Client: How does a binder cover a strip of greasy helical side chains when charged residues crowd its edges? That is the problem posed by ATP synthase archaeal subunit H from Chloroflexota.

The target sequence is: MKNVTSNIENLEIEAEKSLDAARAKANEILAEANKKNQELLSSPLSFDDVKAEGQKIIEKADKEAEEEVNKAKKQAEVIRSGNVKKVDEIIDRMVKLVTGA

My starting minibinder, 77 residues long, is: SKAEKMIKMKALAKIFKKQIPDLEKELKILKEEEKAIGKKDPKKKIIIEISIKLVEEIIKILERGKKKLEKRIEKES

Here is the predicted structure of the unmutated complex.
């Protein structure tokens, strides 16, 4: 029979992998946005146009990165809730077996 | 048999009673890690918060099962 501590450790590993993947993707989004912003700043365009376009690029990247992290948080919470339900069912079944209910 | 059922209920209640303090020790460690992280590692903080919630909920499930067994043992003793 698997012990409860092993199940907790497995959940932590799965949640960490999901959050790491979301953070890596968010970092890639932010790095690409920064690269595009710096390419715009080296352009011979007017300063006001470059600044406005750069702000748009950064704001969009920030929003997209936040969305990826929030998706991973929700997925981790669903996994946690599912594991709690499984443990509750197992414990309930063990109690019913020994009591005859 | 009735005697066999009582023995099994007592054995299972004893198992739950032992698991609860083991998990409470793990919960204390997790809460200490949460304090130590502070604001510098938001990814690790999120993982620890999820782990704390999981352990707390499992402890509640075990306590509920233990209480059901203890109540049934008292009724039938």
């Amino acid at each position: 029979m698997k012990n409860v501590t092993s199940n907790i450790e497995n959940l932590e590993i799965e949640a960490e992998k999901s959050l790491d993947a979301a953070r890596a993707k968010a970092n890639e989004i932010l790095a690409e946005a920064n690269k595009k912003n710096q390419e715009l700043l080296s352009s011979p365009l007017s300063f006001d146009d470059v600044k406005a376009e750069g702000q748009k690029i950064i704001e969009k990247a920030d929003k997209e990165a936040e969305e990826e992290v929030n998706k991973a948080k929700k997925q981790a919470e669903v996994i946690r809730s599912g594991n709690v339900k499984k443990v509750d069912e197992i414990i309930d079944r063990m109690v019913k077996l020994v009591t005859g209910a | 048999s009735k005697a066999e059922k009582m023995i099994k209920m007592k054995a299972l209640a004893k198992i739950f009673k032992k698991q609860i303090p083991d998990l409470e020790k793990e919960l204390k460690i997790l809460k200490e890690e949460e304090k130590a992280i502070g604001k510098k590692d938001p990814k690790k903080k999120i993982i620890i918060e999820i782990s704390i919630k999981l352990v707390e909920e499992i402890i509640k499930i075990l306590e509920r099962g233990k209480k059901k067994l203890e109540k049934r043992i008292e009724k039938e003793s």

Consultant: The target offers nonpolar I8, L11, L19, I91, V95 and V98 among charged E12, D20, R80 and D88, and your binder lays two helices against them. Every structure and binding outcome here is computed, not measured.

Client: What happens with I61H in the binder?

Consultant: That mutant is predicted to bind more weakly. I61, on the binder's second helix, rests against target D88 and I91, whereas the histidine version cannot be placed reliably. A polar, flat ring probably fits beside I91 less well than a branched hydrocarbon. Isoleucine stays.

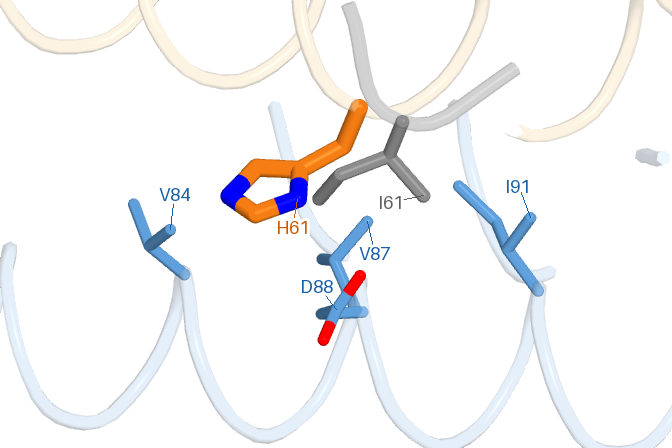
I61H near target V84, V87, D88 and I91, with the old side chain gray, the new one orange and target residues blue. The close-ups each come from a single predicted structure, whose polar contacts are dashed; the text goes by what most predictions agree on, which may be fewer bonds.

Client: And its neighbor, L62K?

Consultant: Weaker binding is predicted here too. Binder L62 touches target I91, and with lysine no dependable arrangement of the complex emerges. The likely cost is putting a charge against a nonpolar side chain. The starting design remains the best so far.

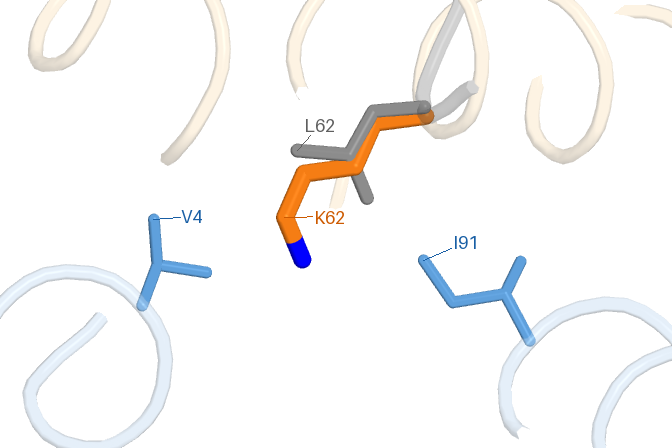
L62K beside target V4 and I91.

Client: What about K43Q, early in the second helix?

Consultant: It is predicted to bind more tightly. Binder K43 lies against target L19 and forms a salt bridge with D20. Glutamine gives up that bridge but keeps the L19 contact, hydrogen bonds to the L19 backbone and reaches target R23. A neutral amide may suit a spot bordered by both charges better than lysine does. Q43 carries forward.

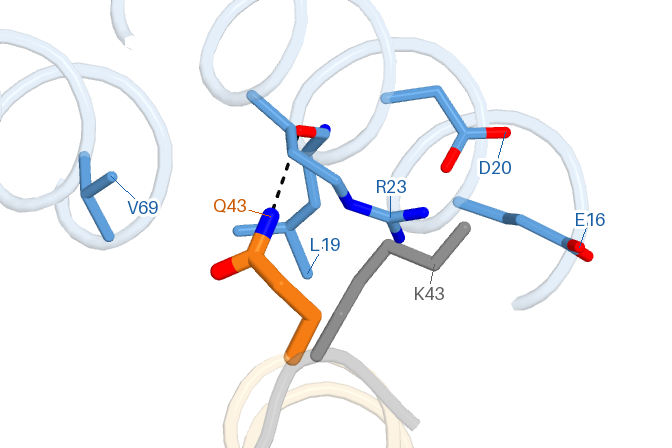
K43Q with target E16, L19, D20 and R23.

Client: Suppose I add I47L, I61T and L69D together?

Consultant: Predicted binding is far weaker than for the best design so far. Along the binder's second helix, I47 meets target E16 and L19, I61 meets D88 and I91, and L69 meets V95. The mutant's position on the target is uncertain. Making nonpolar contacts polar or charged could explain that, but no single mutation can be blamed, and none is kept.

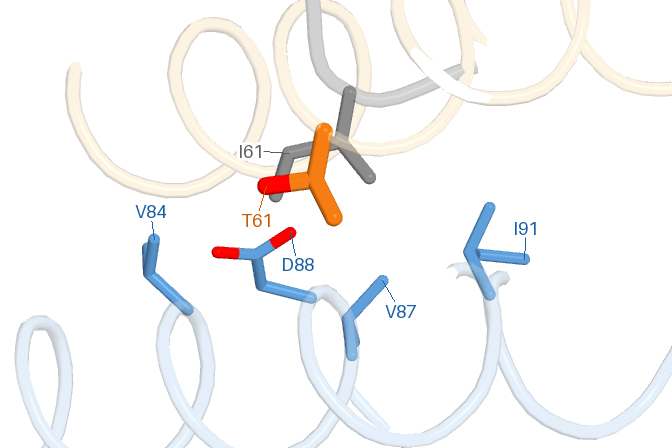
I61T, laid onto the earlier design's pose, near target V84, V87, D88 and I91.

Client: How do K5R and K53Y fare as a pair?

Consultant: They are predicted to make the design bind much more weakly. K5, on the binder's first helix, touches target T99 and hydrogen bonds to its backbone, while K53, on the second, leans on target R80. The mutant yields no trustworthy complex, so the contacts don't explain the size of the loss. Both lysines stay.

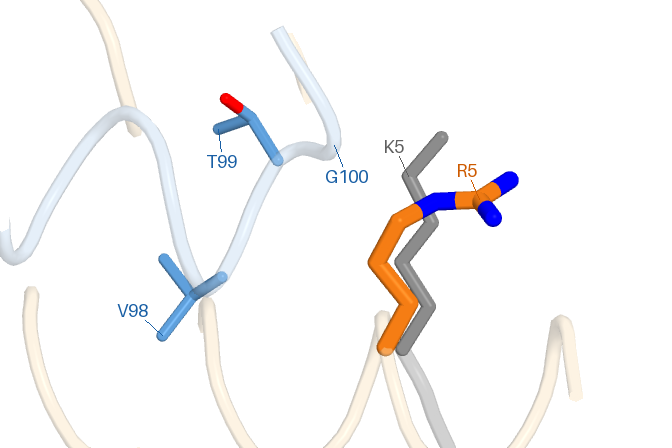
K5R, superimposed on the earlier design's pose, beside target V98, T99 and G100.

Client: What of F16W, I46L and I61L?

Consultant: The prediction is weaker binding. Binder F16, on the first helix, covers target I91 and V95; binder I46 touches L19 and K73, and binder I61 touches D88 and I91. Where the replacements sit is unclear. All remain hydrophobic, which suggests that shape matters in at least one of these places. The set is dropped.

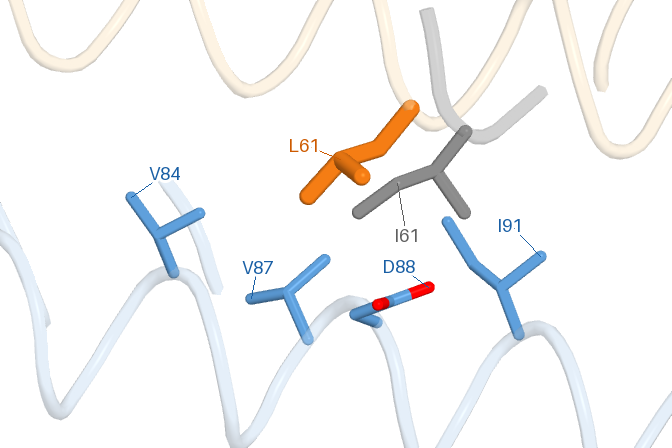
I61L among target V84, V87, D88 and I91.

Client: And K8E with I47F and L69D?

Consultant: This mutant is expected to bind far more weakly. Binder K8, I47 and L69 originally meet target V98, the E16 and L19 pair, and V95, respectively, and no reliable placement survives the change. Both mutants containing L69D fare very badly, consistent with a carboxylate being unwelcome beside valine, though each has other mutations. Nothing carries over.

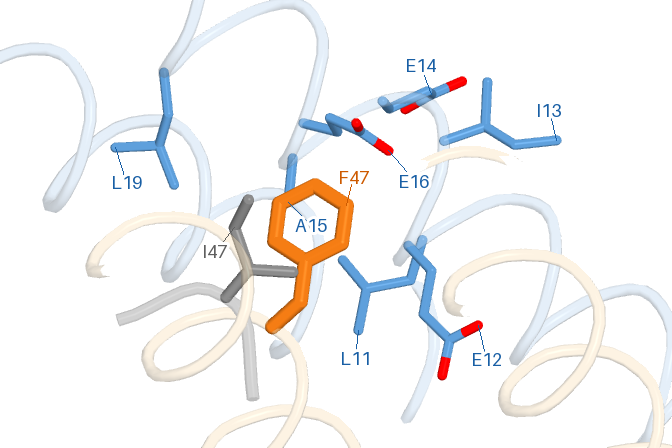
I47F, laid onto the earlier design's pose, near target E12, A15, E16 and L19.

Client: What does L54Y do?

Consultant: Tighter binding is predicted. Midway along the binder's second helix, L54 contacts target I8, L11 and R80. Tyrosine retains those, extends to N7, N83 and V84, and hydrogen bonds to N7. Elsewhere, binder I58 gains contact with target V84, and binder E26 no longer sits close to the like-charged target E12. The larger ring seems to fill space between the target's helices. Y54 joins Q43 in the best design so far.

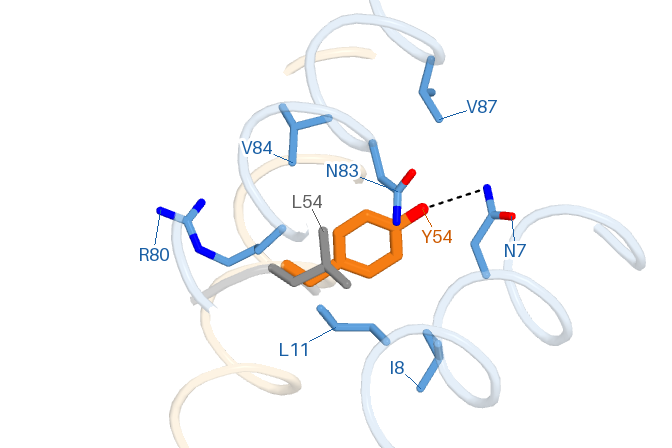
L54Y with target N7, I8, L11, R80, N83 and V84.

Client: What if Y54F takes away the hydroxyl?

Consultant: Predicted binding is about the same. Phenylalanine loses the hydrogen bond to target N7 but touches the same residues. That points to the aromatic ring, more than the hydroxyl, as the advantage over leucine. Y54 is retained.

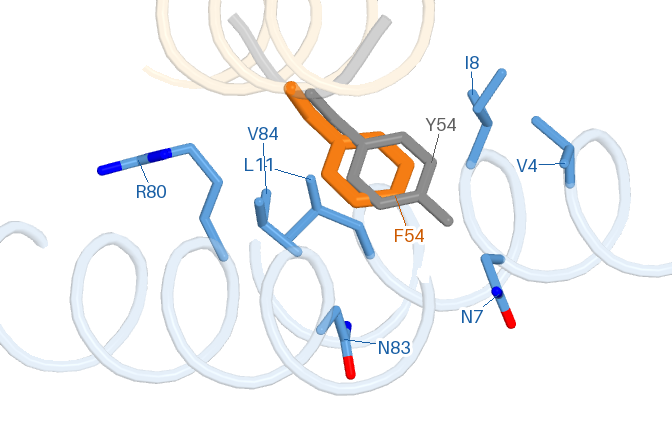
Y54F amid target N7, I8, L11, R80, N83 and V84.

Client: How about E57D and R72K, both on the second helix?

Consultant: They leave predicted binding essentially unchanged. Binder D57 preserves the glutamate's salt bridge to target R80 and its contact with V84. Binder K72 still touches target T99, though without arginine's hydrogen bond to the backbone. Keeping the charges and most contacts appears sufficient. Neither mutation is adopted from this mutant.

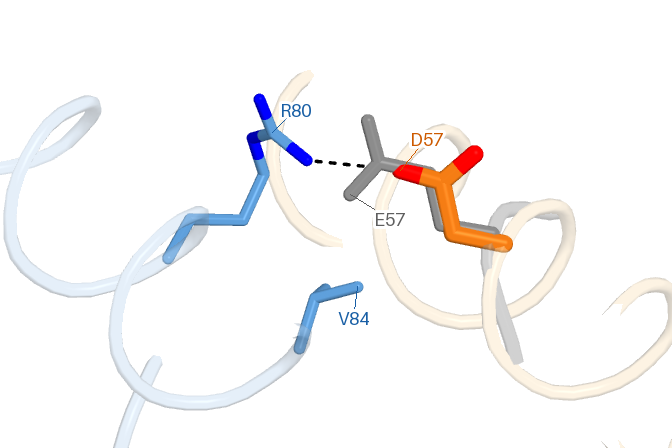
E57D beside target R80 and V84.

Client: And E57D paired with S51L?

Consultant: That pair is predicted to bind more tightly. Binder S51 hydrogen bonds to target E12; leucine loses that bond, stays against E12 and adds target L11. Binder D57 again holds on to R80 and V84. Meanwhile, binder Y54 loses its hydrogen bond to target N7, and binder I58 its contact with target V4. Extra nonpolar contact at L11 is a plausible source of the gain, although S51L is not tested alone. Both mutations carry forward.

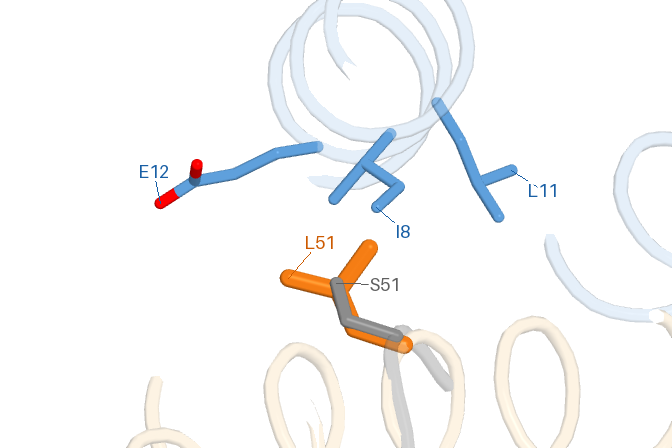
S51L with target I8, L11 and E12.

Client: What comes of L12E and L69V?

Consultant: Binding is predicted to be far weaker. Binder L12, on the first helix, nestles among target M94, V95 and V98, and binder L69 also meets V95. The mutant has no well-defined position on the target. Burying glutamate in that oily patch would be costly, and valine has less reach than leucine, but their effects cannot be separated. Both leucines stay.

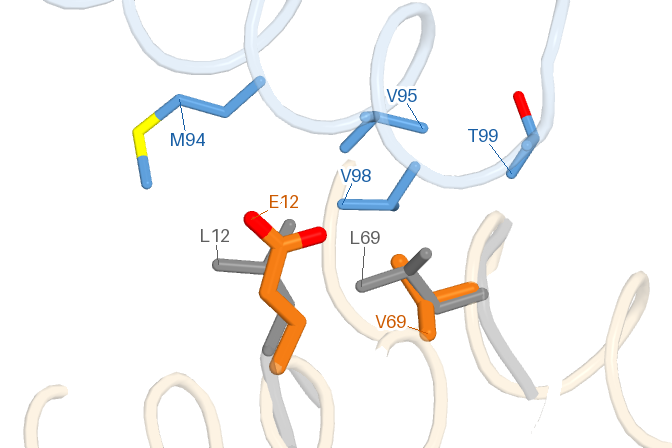
L12E and L69V, superimposed on the earlier design's pose, near target M94, V95, V98 and T99.

Client: What about Q19Y on the first helix?

Consultant: It is predicted to bind more weakly. Binder Q19 only grazes target M1, whereas tyrosine settles against it. Binder L62 also reaches M1, I58 regains target V4, and Q43 hydrogen bonds to target R23. These added contacts don't explain the loss. Q19 stays.

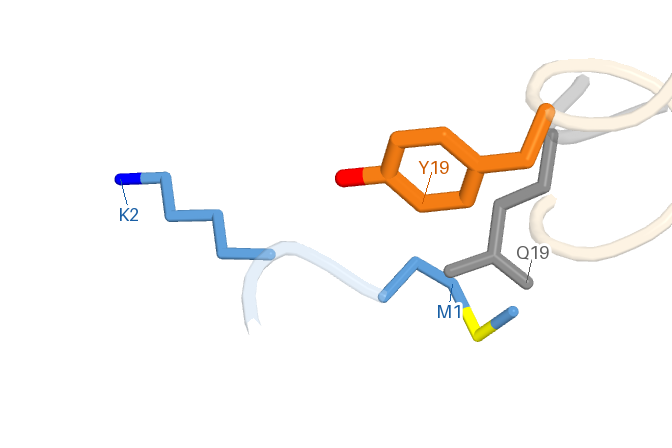
Q19Y beside target M1 and K2.

Client: And I50V together with K53T?

Consultant: Weaker binding is the prediction. On the second helix, binder I50 touches target L11, E77 and R80, and the shorter valine loses E77. Threonine at binder position 53 still meets R80, as lysine does. Smaller side chains may cover this area less completely, though either mutation could be responsible. Neither is kept.

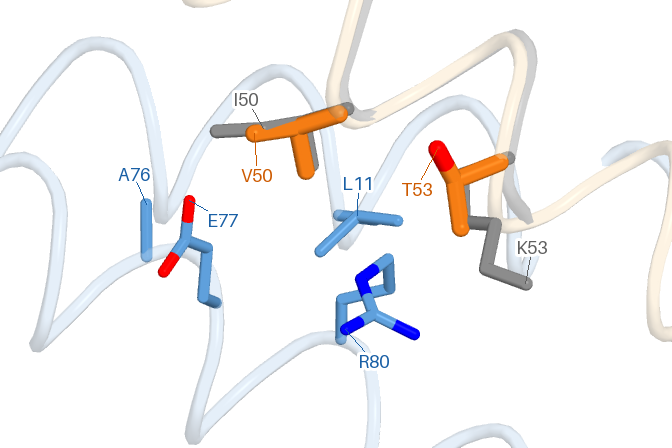
I50V and K53T with target L11, A76, E77 and R80.

Client: What does K8N do by itself?

Consultant: It makes no appreciable difference to predicted binding. Lysine and asparagine at this first-helix position both touch target V98, so the contact apparently needs neither lysine's length nor its charge. The best design so far is unchanged.

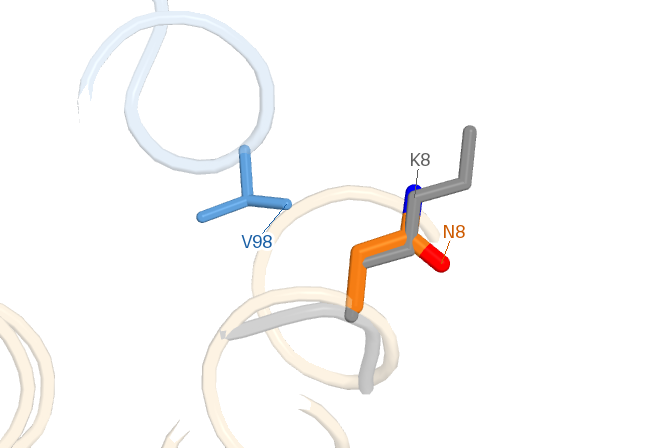
K8N next to target V98.

Client: How do L69A and R72S fare?

Consultant: The mutant is expected to bind more weakly. Near the end of the binder's second helix, alanine loses leucine's steady contact with target V95, and serine touches target T99 without arginine's backbone hydrogen bond. Elsewhere, binder Q43 and Y54 gain hydrogen bonds to target R23 and N7, and binder I58 reaches target V4. Those gains seemingly fail to offset the thinner coverage of V95 and T99. L69 and R72 remain.

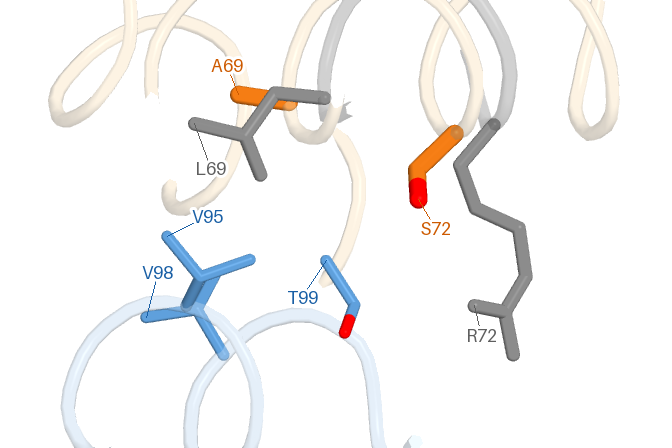
R72S and L69A near target V95, V98 and T99.

Client: What happens with F16Y, L23I and R64M?

Consultant: Much weaker binding is predicted. Binder F16 lies over target I91 and V95, binder L23 meets V4, and binder R64 forms a salt bridge with D88. The new side chains cannot be located with confidence. A hydroxyl in a nonpolar patch, altered branching and a lost charge pair are all possible causes. All three mutations are discarded.

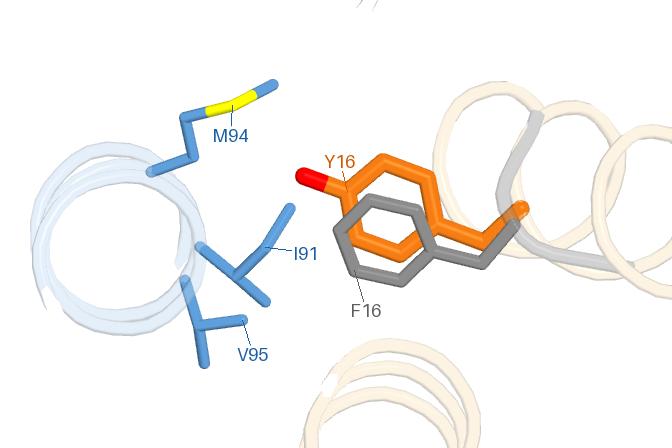
F16Y, laid onto the earlier design's pose, beside target I91, M94 and V95.

Client: And I46T?

Consultant: Predicted binding holds roughly level. Binder I46 touches target L19 and K73, while threonine keeps only K73. Perhaps the L19 contact is dispensable because binder Q43 and I47 also cover that residue. I46 stays.

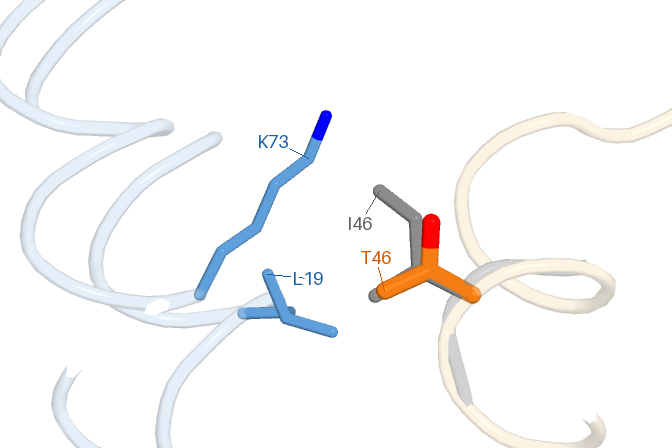
I46T with target L19 and K73.

Client: What about combining K8N, K17A and K44R?

Consultant: This mutant is predicted to bind more tightly. Binder N8 keeps the contact with target V98, and position 17, on the first helix, has no persistent target contact as either lysine or alanine. On the second helix, K44 has none either, but R44 forms a salt bridge with target E12. That bridge is an appealing explanation, since K8N alone changes little, but an indirect effect of K17A cannot be excluded. All three carry forward.

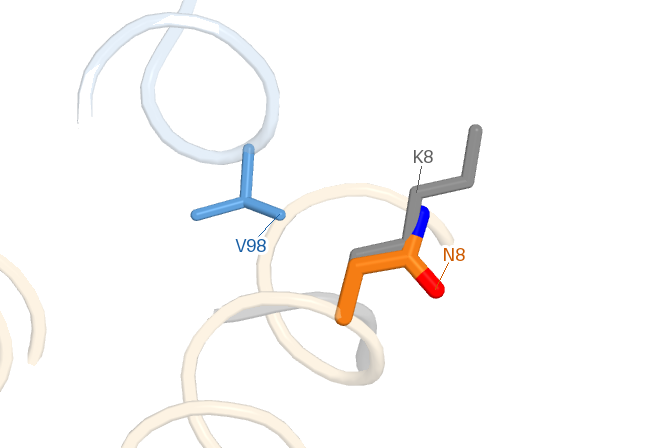
K8N beside target V98.

Client: Which design comes out best overall?

Consultant: That one, carrying K8N, K17A, K43Q, K44R, S51L, L54Y and E57D. It is predicted to bind far more tightly than the starting design, and its interface is modelled with confidence.

Its sequence is: SKAEKMINMKALAKIFAKQIPDLEKELKILKEEEKAIGKKDPQRKIIIEILIKYVEDIIKILERGKKKLEKRIEKES

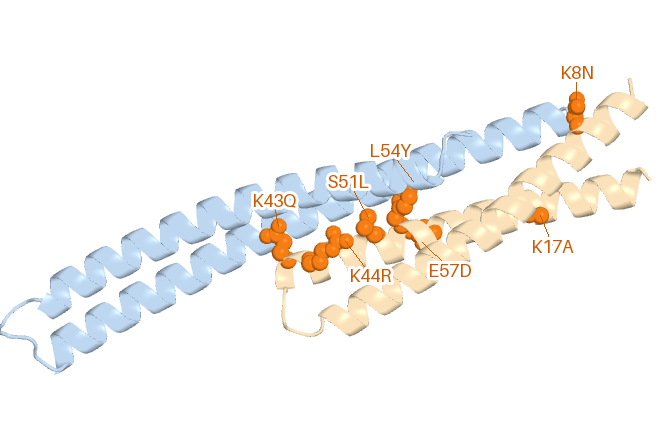
The whole final complex, with the target pale blue, the binder pale orange and side chains that differ from the start shown as orange spheres.

Client: So what does this target want from a binder?

Consultant: The predictions favor well-fitted nonpolar coverage in two areas. In one, binder M9, L12, F16, I61, L62 and L69 cover the target's stretch from I91 to T99, with binder K5 and R72 hydrogen bonding to the T99 backbone. In the other, binder I50, L51 and Y54 gather around target L11. An aromatic ring is favored at binder position 54, where tyrosine and phenylalanine do about equally well, and leucine at 51 is favored in the company of D57.

Toward the edges, the predictions prefer glutamine to lysine at binder position 43, near target L19 and D20, and the best combination places binder R44 against target E12. There is some freedom here: binder position 8 accepts asparagine, 46 accepts threonine, and 57 accepts either acidic residue.

What the predictions disfavor is charge, polarity or altered shape in the cluster facing target I91 and V95. Every mutant that changes binder position 12, 16, 61, 62 or 69 is predicted to bind more weakly, though only I61H and L62K are tested alone. Shortening binder residues 50 and 53 together, or 69 and 72 together, is disfavored as well.